Mutating a minibinder against a gammaproteobacterial acetyltransferase

The target is an acetyltransferase from Gammaproteobacteria.

Target sequence: MQLSGQRIKLSPFDETDKRLFIEISMCPKMMEHVYEAFTYEDAAAAFAAKSQPWTIESDGWLSLGISETETGEKLGNIGLKIVNHEAKIAVVGYMIKQGAQGKGFASEALNLLKDYALNGLELNKLTATCSVHNMGSFKLLEKLGFVREGRLQQNSLISNKYVDDYIYGLCK

Starting binder sequence: VKLSALEEAYRFFEEIEEAFRQGNNALFNRLMRELREFIEAISSSSSSSSGLSEEEYEEIRRRFAGMSGFNRASS

The predicted pose of the binder on its target:
């Protein structure tokens, strides 16, 4: 499967996505609101796992590389993981590399994934969490119609600091 | 009763998936770190002392790697 937007494409991970995925996963700045940055070995193993075939019955992540249509430049990754197969609910996540941030690529990618998830996969609800300190991320979610459903106190522990998370939902 | 290494790994998987479904990111991250430490401990001993076949060990590593992911909206 491949999703095409105005400036970007989303495609399942292949070997051309490996370098950027590892670079993002190992970067402390990129991971500051997500998790502890990975070692190379962990990032490579995660990439291999996320490159496996995916179906609607899968328990793992649907992982998609984001590339710019005109140049083929890799910009980041976006995906979803089904957390309730009966209720058809999935969590979404995304990362855009530092040099590509602030140009609307994350917004375009999330809009493509949102439409595919709700209409193509017939999921009923998408959810996302983000740090209350990650204004760029939670404003992006709101722009695309996600509704803030709550604030989860001390819901994440990142670099030995507890962080509150906002939790967002988007119903079909 | 003491669990085998394989049974203990699967208990980790179940707990990690439940933490993920609940959106409990702090618990999810703690369990992932503990599972990594467990996997490192069994890889430093001989396969016969862990009771795992090579295939079972590789399956545990593969499952662990697949659970690592971006469960958050970021940037």
């Amino acid at each position: 499967m491949q999703l095409s937007g105005q400036r970007i494409k989303l495609s399942p991970f292949d070997e051309t996505d490996k370098r950027l995925f590892i670079e993002i996963s190992m970067c402390p700045k990129m991971m500051e609101h997500v998790y502890e940055a990975f070692t190379y070995e962990d990032a490579a193993a995660a990439f291999a796992a996320k490159s496996q075939p995916w179906t609607i019955e899968s328990d793992g992540w649907l992982s998609l590389g984001i590339s710019e249509t005109e140049t083929g430049e890799k910009l980041g990754n976006i995906g979803l993981k089904i957390v309730n197969h009966e209720a058809k609910i999935a969590v979404v996540g995304y990362m855009i590399k530092q040099g590509a941030q602030g140009k609307g690529f994350a917004s375009e990618a999330l809009n493509l994934l949102k439409d595919y998830a709700l209409n193509g996969l017939e999921l009923n609800k998408l959810t996302a969490t983000c740090s209350v300190h990650n204004m760029g991320s939670f404003k992006l979610l709101e722009k695309l119609g996600f509704v803030r459903e709550g604030r989860l106190q001390q819901n994440s522990l990142i670099s030995n600091k507890y962080v509150d998370d906002y939790i967002y939902g988007l119903c079909k | 009763v003491k669990l085998s290494a394989l049974e203990e790994a699967y208990r980790f998987f179940e707990e990690i998936e439940e933490a993920f479904r609940q959106g409990n990111n702090a618990l999810f991250n703690r369990l992932m770190r503990e599972l990594r430490e467990f996997i490192e401990a069994i890889s430093s001993s001989s396969s016969s002392s862990s009771g795992l076949s090579e295939e079972e060990y590789e399956e545990i590593r593969r499952r662990f790697a697949g659970m690592s992911g971006f469960n958050r909206a970021s940037s």

All structures and binding effects here were computed, and would need confirming by experiment.

The first step combined R36N and R72Y. Arg36, in the binder's second helix, formed a salt bridge with target Asp42. Arg72, in its tail, paired with target Asp165, hydrogen-bonded to His33 and Ser156, and touched Val34 and Cys130. With these mutations, the binder was predicted to bind less tightly, and the starting sequence remained the working design. No reliable bound structure emerged; losing either positive charge may have mattered.

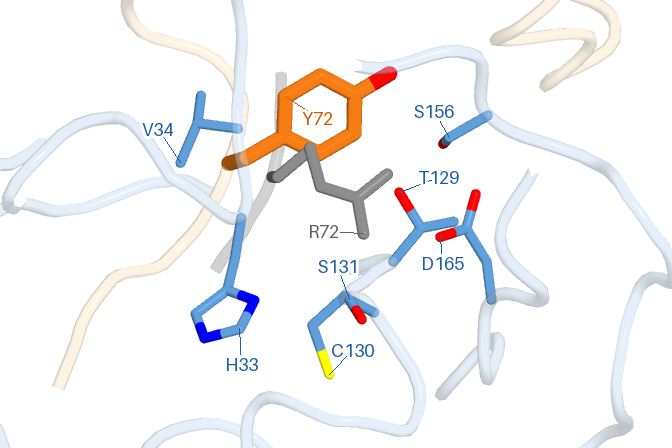
R72Y near target His33, Cys130 and Asp165, with the old side chain gray, the new one orange and target residues blue. The close-ups each come from a single predicted structure, whose polar contacts are dashed; the discussion ignores those that don't recur across predictions.

Next came F20Y and N25L. Phe20, in the first helix, lay against target Trp61, Lys81, Val83 and Val91. Asn25, in the second, hydrogen-bonded to target Thr129, Asn155, Ser156 and Asp165. Compared with the working design, the variant showed a large loss of predicted affinity and was discarded. Its placement was uncertain. Tyrosine may fit the largely nonpolar patch poorly, and leucine's side chain cannot form hydrogen bonds.

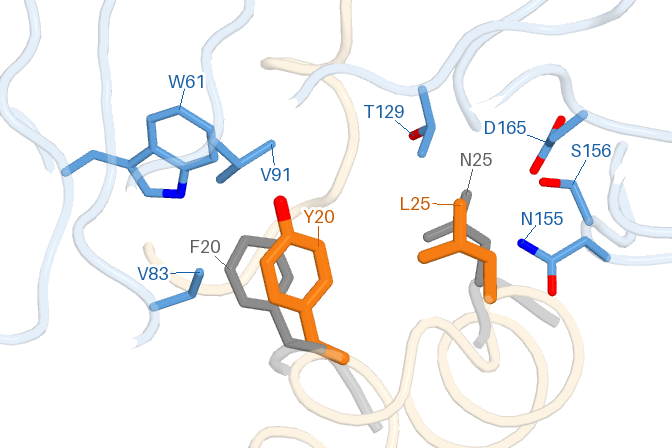
F20Y and N25L near target Trp61, Val83, Ser156 and Asp165.

N25D changed the same hydrogen-bonding asparagine, alongside F28L at a second-helix position without lasting target contact. The modelled interface was plausibly less stable, and neither mutation was kept. No binding mode could be assigned, though an aspartate might be repelled by target Asp165.

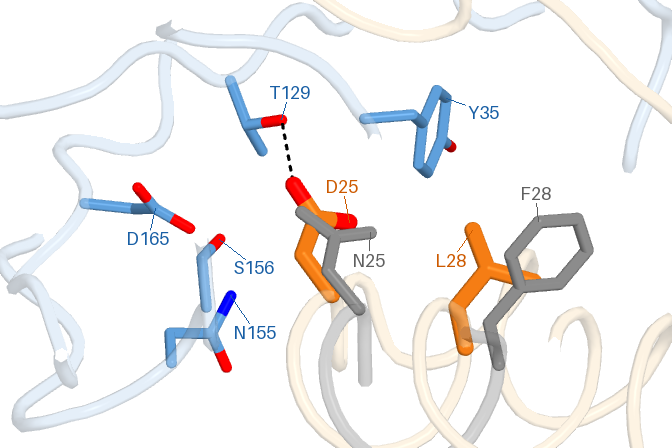
N25D and F28L near target Tyr35, Ser156 and Asp165.

F20A and N25H revisited the aromatic and polar contacts, while G69M replaced a tail glycine that grazed target Lys50 and Trp61. The predicted verdict was a severely impaired binder, which was set aside. It had no dependable placement. Alanine gives up the ring's packing surface, but any of these mutations could have contributed.

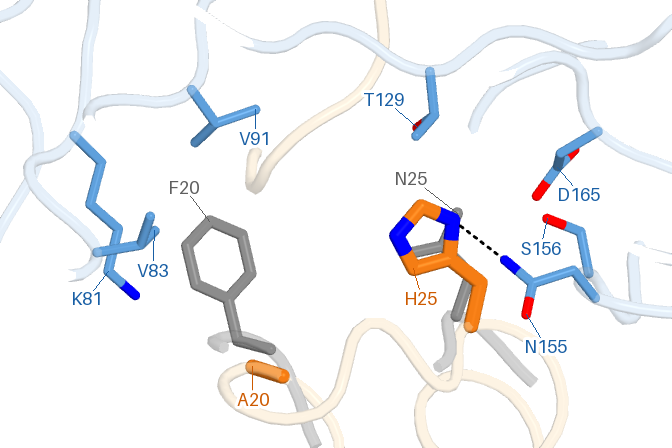
F20A and N25H near target Val83, Val91, Ser156 and Asp165.

The following step joined F20V and R36N with A73G. Ala73, in the tail, touched target Tyr94 and made backbone hydrogen bonds to Thr129 and Ser137. This variant was dropped, as it was predicted to bind far worse. The bound structure was unresolved; less packing, a missing charge and a floppier tail are all possible causes.

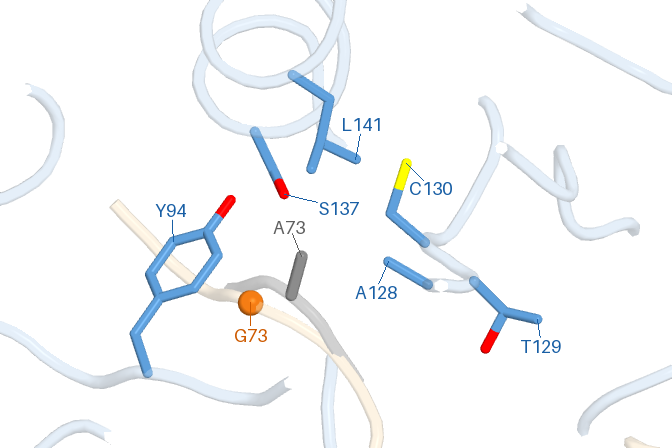
A73G near target Tyr94, Thr129 and Ser137.

A26L was tested alone. Ala26, early in the second helix, touched target Ser156 and shared a backbone hydrogen bond with Asn155. With A26L, the binder was predicted to bind more tightly, and this became the working design. Leucine retained those contacts and also packed against target Asn155, Leu157 and Tyr162, probably covering nonpolar surface beyond alanine's reach.

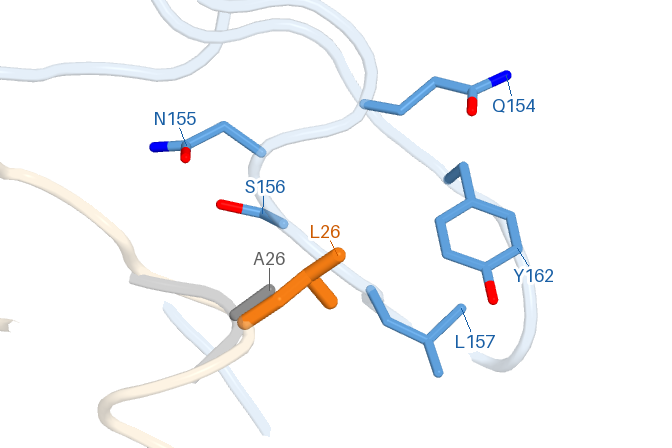
A26L near target Asn155, Ser156, Leu157 and Tyr162.

F20W enlarged the ring beside target Val83 and Val91, and S75N replaced the terminal serine, which touched target Ser137 and bonded through its backbone to Gln101. Relative to the working design, predicted affinity fell sharply, so both were rejected. No trustworthy arrangement was found, and either larger side chain may have crowded its site.

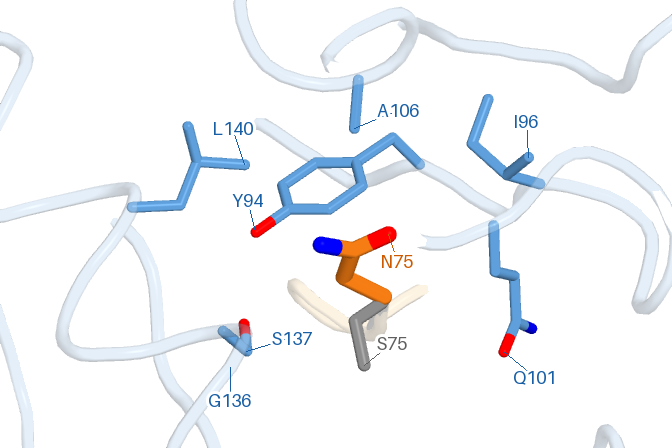
S75N near target Tyr94, Gln101 and Ser137.

N24I altered the loop between the binder's first two helices, where Asn24 only brushed target Asn155. The predicted interface was much less stable, and Asn24 stayed. The variant could not be placed reliably, which so faint a contact does not explain. Asparagine adopts turn conformations that branched isoleucine resists, so it may shape this loop.

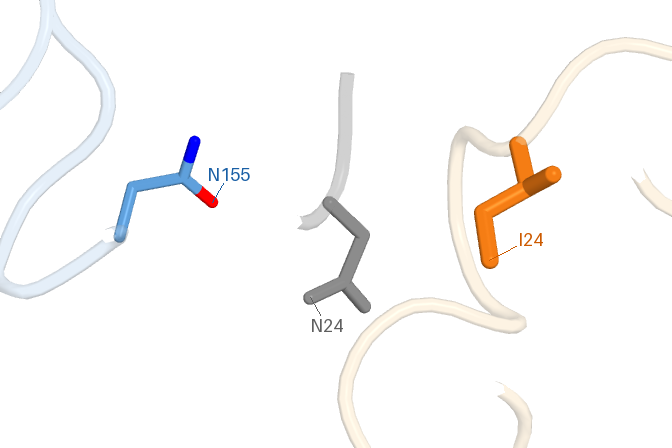
N24I near target Asn155, with the variant overlaid on the earlier complex.

S74A removed the hydroxyl from a tail residue whose backbone hydrogen-bonded to target Tyr94. The prediction was an equivalent binder, so the working design stood. Alanine made the same backbone bond, suggesting that the hydroxyl contributed little.

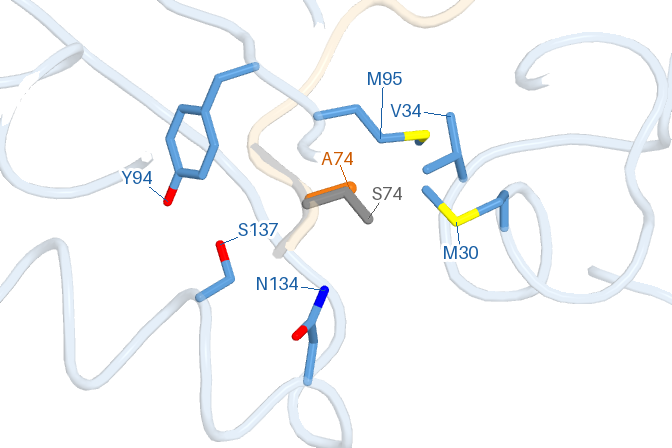
S74A near target Tyr94, Met95 and Ser137.

F70D replaced a tail ring nestled against target Phe21, Asn77, Ile78, Gly93 and Met95. The variant was predicted to bind worse and was dropped. Asp70 formed salt bridges with target Lys50 and Lys81 and a hydrogen bond to Trp61, while binder Ser68 and Ser74 lost backbone bonds. The new charge pairs apparently could not repay the lost packing and disturbed tail.

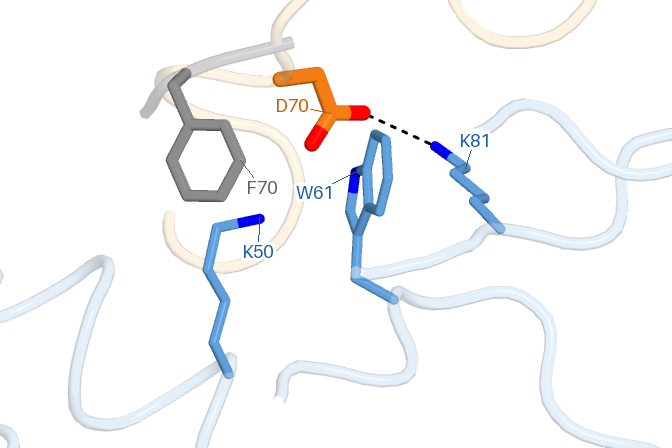
F70D near target Lys50, Trp61 and Lys81, with the old binder overlaid on the new complex.

F20R, N25K and F70Y then changed both packed phenylalanines and the asparagine bonded to target Ser156. With these mutations, the binder was expected to bind far less tightly, and none was retained. Its position was indeterminate. Arginine beside target Lys81 and the valines seems unfavorable, but the effects cannot be separated.

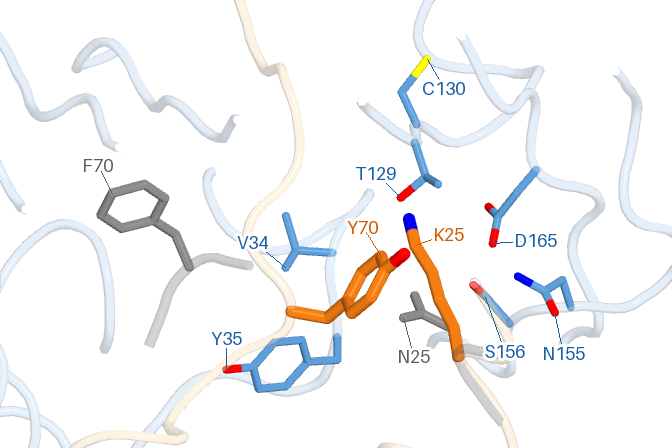
N25K and F70Y near target Tyr35, Ser156 and Asp165, with the variant overlaid on the earlier complex.

V1S and S75A changed the binder's ends. Val1 had no persistent target contact, while Ser75 met target Gln101 and Ser137. Against the working design, the variant gained predicted affinity, and both mutations were carried forward. Ser1 made no steady contact either, and Ala75 still touched Ser137 but lost the bond to Gln101. These contacts do not explain the gain.

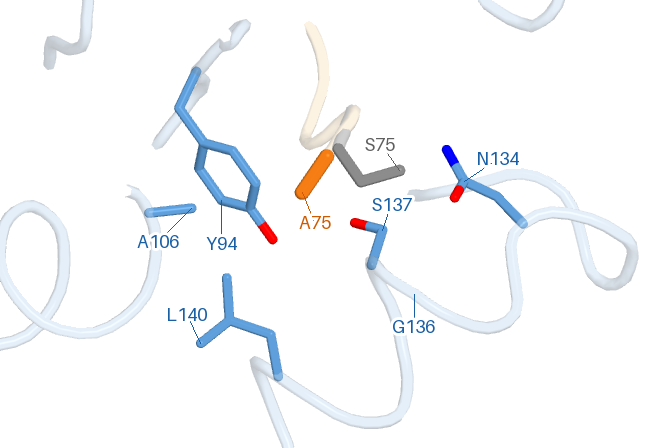
S75A near target Tyr94, Ser137 and Leu140.

R62E came with R72L. Arg62, in the third helix, skimmed target Ala49. Arg72 paired with target Asp165, touched Cys130 and hydrogen-bonded to His33, Tyr94, Thr129 and Ser156. The modelled interface was plausibly more stable, making this the working design. Glu62 rested on target Ala45, and Leu72 kept only the Cys130 contact. Binder Asn25 now bonded to Asp165, while binder Met32 and Arg33 engaged target Tyr35 and Glu36, respectively. These gains may have outweighed the lost bonds, though neither mutation was isolated.

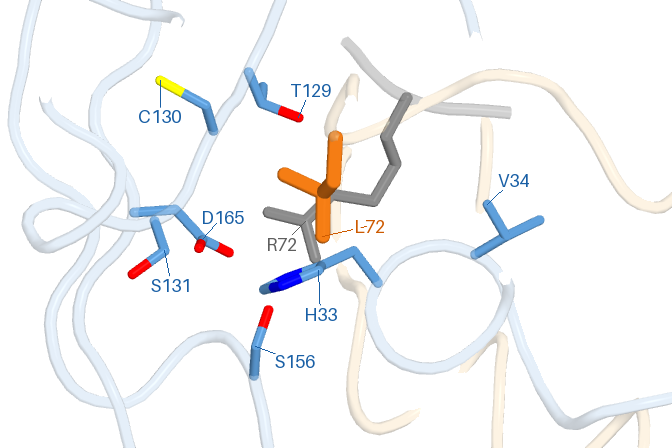
R72L near target His33, Cys130 and Asp165.

The next step combined R36K, F64W and S74A. By now Arg36 paired with target Glu36, Phe64 in the third helix lay on target Tyr35 and Phe38, and Ser74 touched target Gln101. The prediction was an improved binder, and all three were adopted. Lys36 paired with target Asp42, Trp64 extended the ring's packing to Asp42, and Ala74 touched target Met30. Binder Asn71 also gained contacts with target Met30 and Met95. Broader aromatic packing and a resettled tail may both have helped, although S74A alone had earlier been neutral.

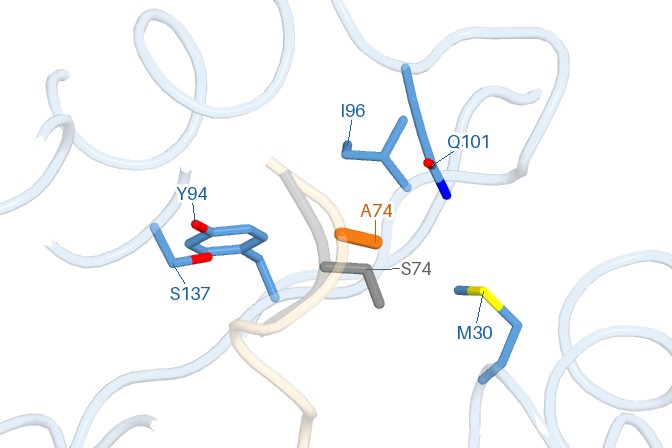
S74A near target Met30, Tyr94 and Gln101.

E62W replaced the glutamate on target Ala45, and N71M replaced a tail asparagine that hydrogen-bonded to the backbones of target Met30 and Tyr94 and touched His33, Val34 and Met95. Predicted binding was worse, so the pair was dropped. Trp62 additionally reached target Ala48, but Met71 kept only Val34, and binder Leu72 lost its backbone bonds to target Tyr94 and Ser137. Asparagine's amide probably helped hold the tail in place.

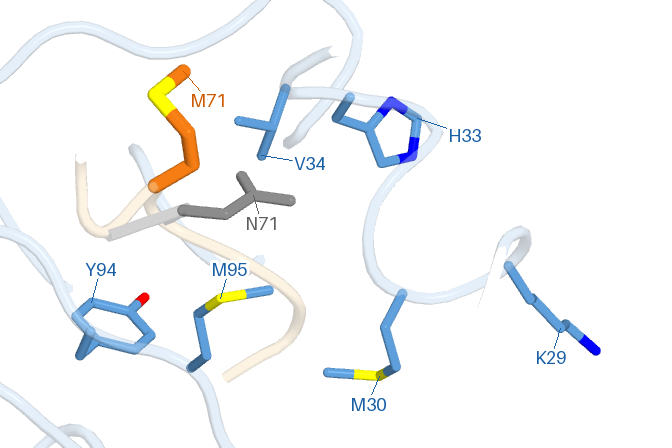
N71M near target Met30, Val34 and Tyr94.

S68V and L72R both changed the tail. Ser68 touched target Phe38, with backbone bonds to Lys50 and Trp61. Leu72 packed against target Gly93, Tyr94, Ala128 and Cys130, with backbone bonds to Tyr94, Asn134 and Ser137. With these mutations, the binder was predicted to bind about as tightly, and the working design was retained. Val68 added packing on target Tyr35 but lost the Trp61 bond, while Arg72 touched only target Thr129. Gains and losses may have cancelled.

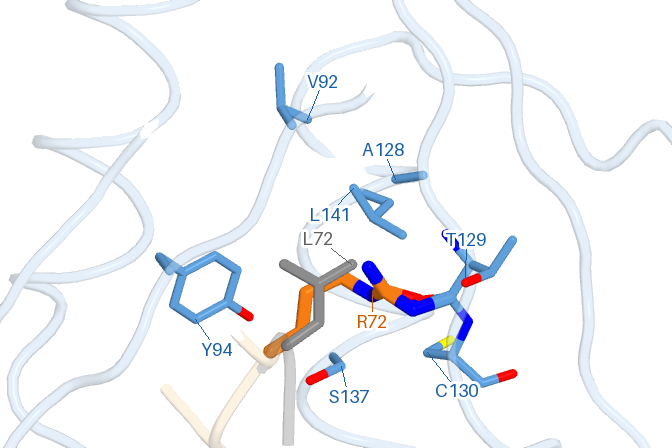
L72R near target Tyr94, Thr129 and Cys130.

L72R, replacing that same packed leucine, was also paired with N24L at the loop asparagine beside target Asn155. Compared with the working design, the variant showed a large loss of predicted affinity and was rejected. Leu24 and Arg72 scarcely met the target, binder Asn25 lost target Asp165, and binder Trp64 left target Tyr35 and Phe38. Given the result with N24I, a disturbed loop is a reasonable suspect, though L72R may have contributed.

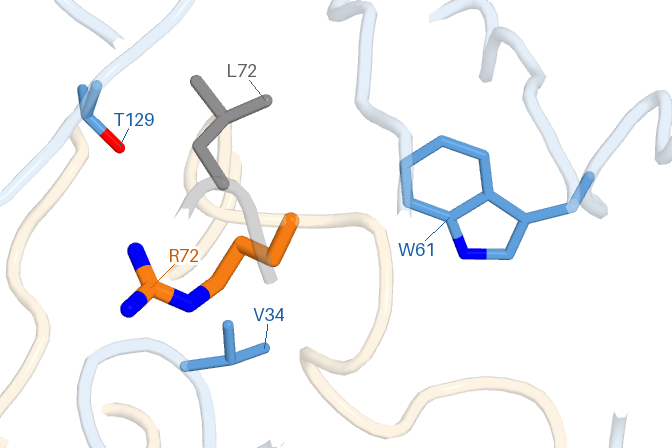
L72R near target Val34, Trp61 and Thr129, with the old binder overlaid on the new complex.

The best design carried V1S, A26L, R36K, R62E, F64W, R72L, S74A and S75A. It was predicted to bind far better than the starting sequence, with a confidently modelled interface.

Final binder sequence: SKLSALEEAYRFFEEIEEAFRQGNNLLFNRLMRELKEFIEAISSSSSSSSGLSEEEYEEIRERWAGMSGFNLAAA

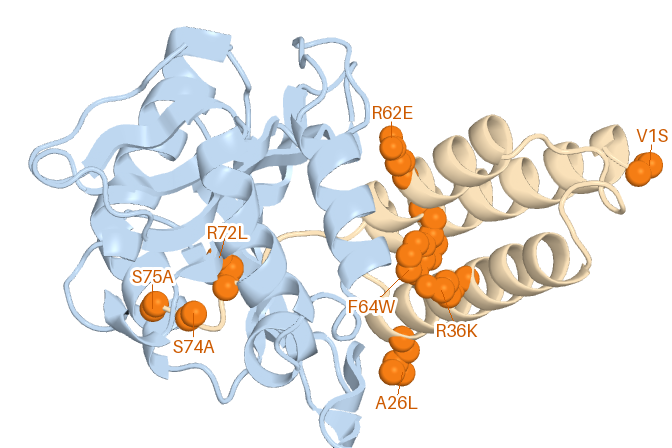
The final complex, with the target pale blue, the binder pale orange and side chains that differ from the start as orange spheres.

For this target, the predictions favor nonpolar side chains at several patches. The clearest evidence, from single mutations, supports binder Leu26 against target Leu157 and Tyr162, and binder Phe70 against target Asn77, Ile78, Gly93 and Met95. Combined mutations suggest keeping binder Phe20 on target Trp61, Val83 and Val91, binder Trp64 on target Tyr35 and Phe38, and binder Leu72 by target Ala128 and Cys130.

Among polar residues, the predictions favor asparagine at binder position 24, probably for loop shape, and more tentatively at 25, for target Ser156 and Asp165, and at 71, for the backbone of target Met30. A positive charge at binder position 36 appears to suit target Asp42, and small residues suffice at 74 and 75. They argue against aspartate at 70, even with new salt bridges, against bulky nonpolar residues at 24, and against replacing Phe20 or Asn25, although those two were never changed alone.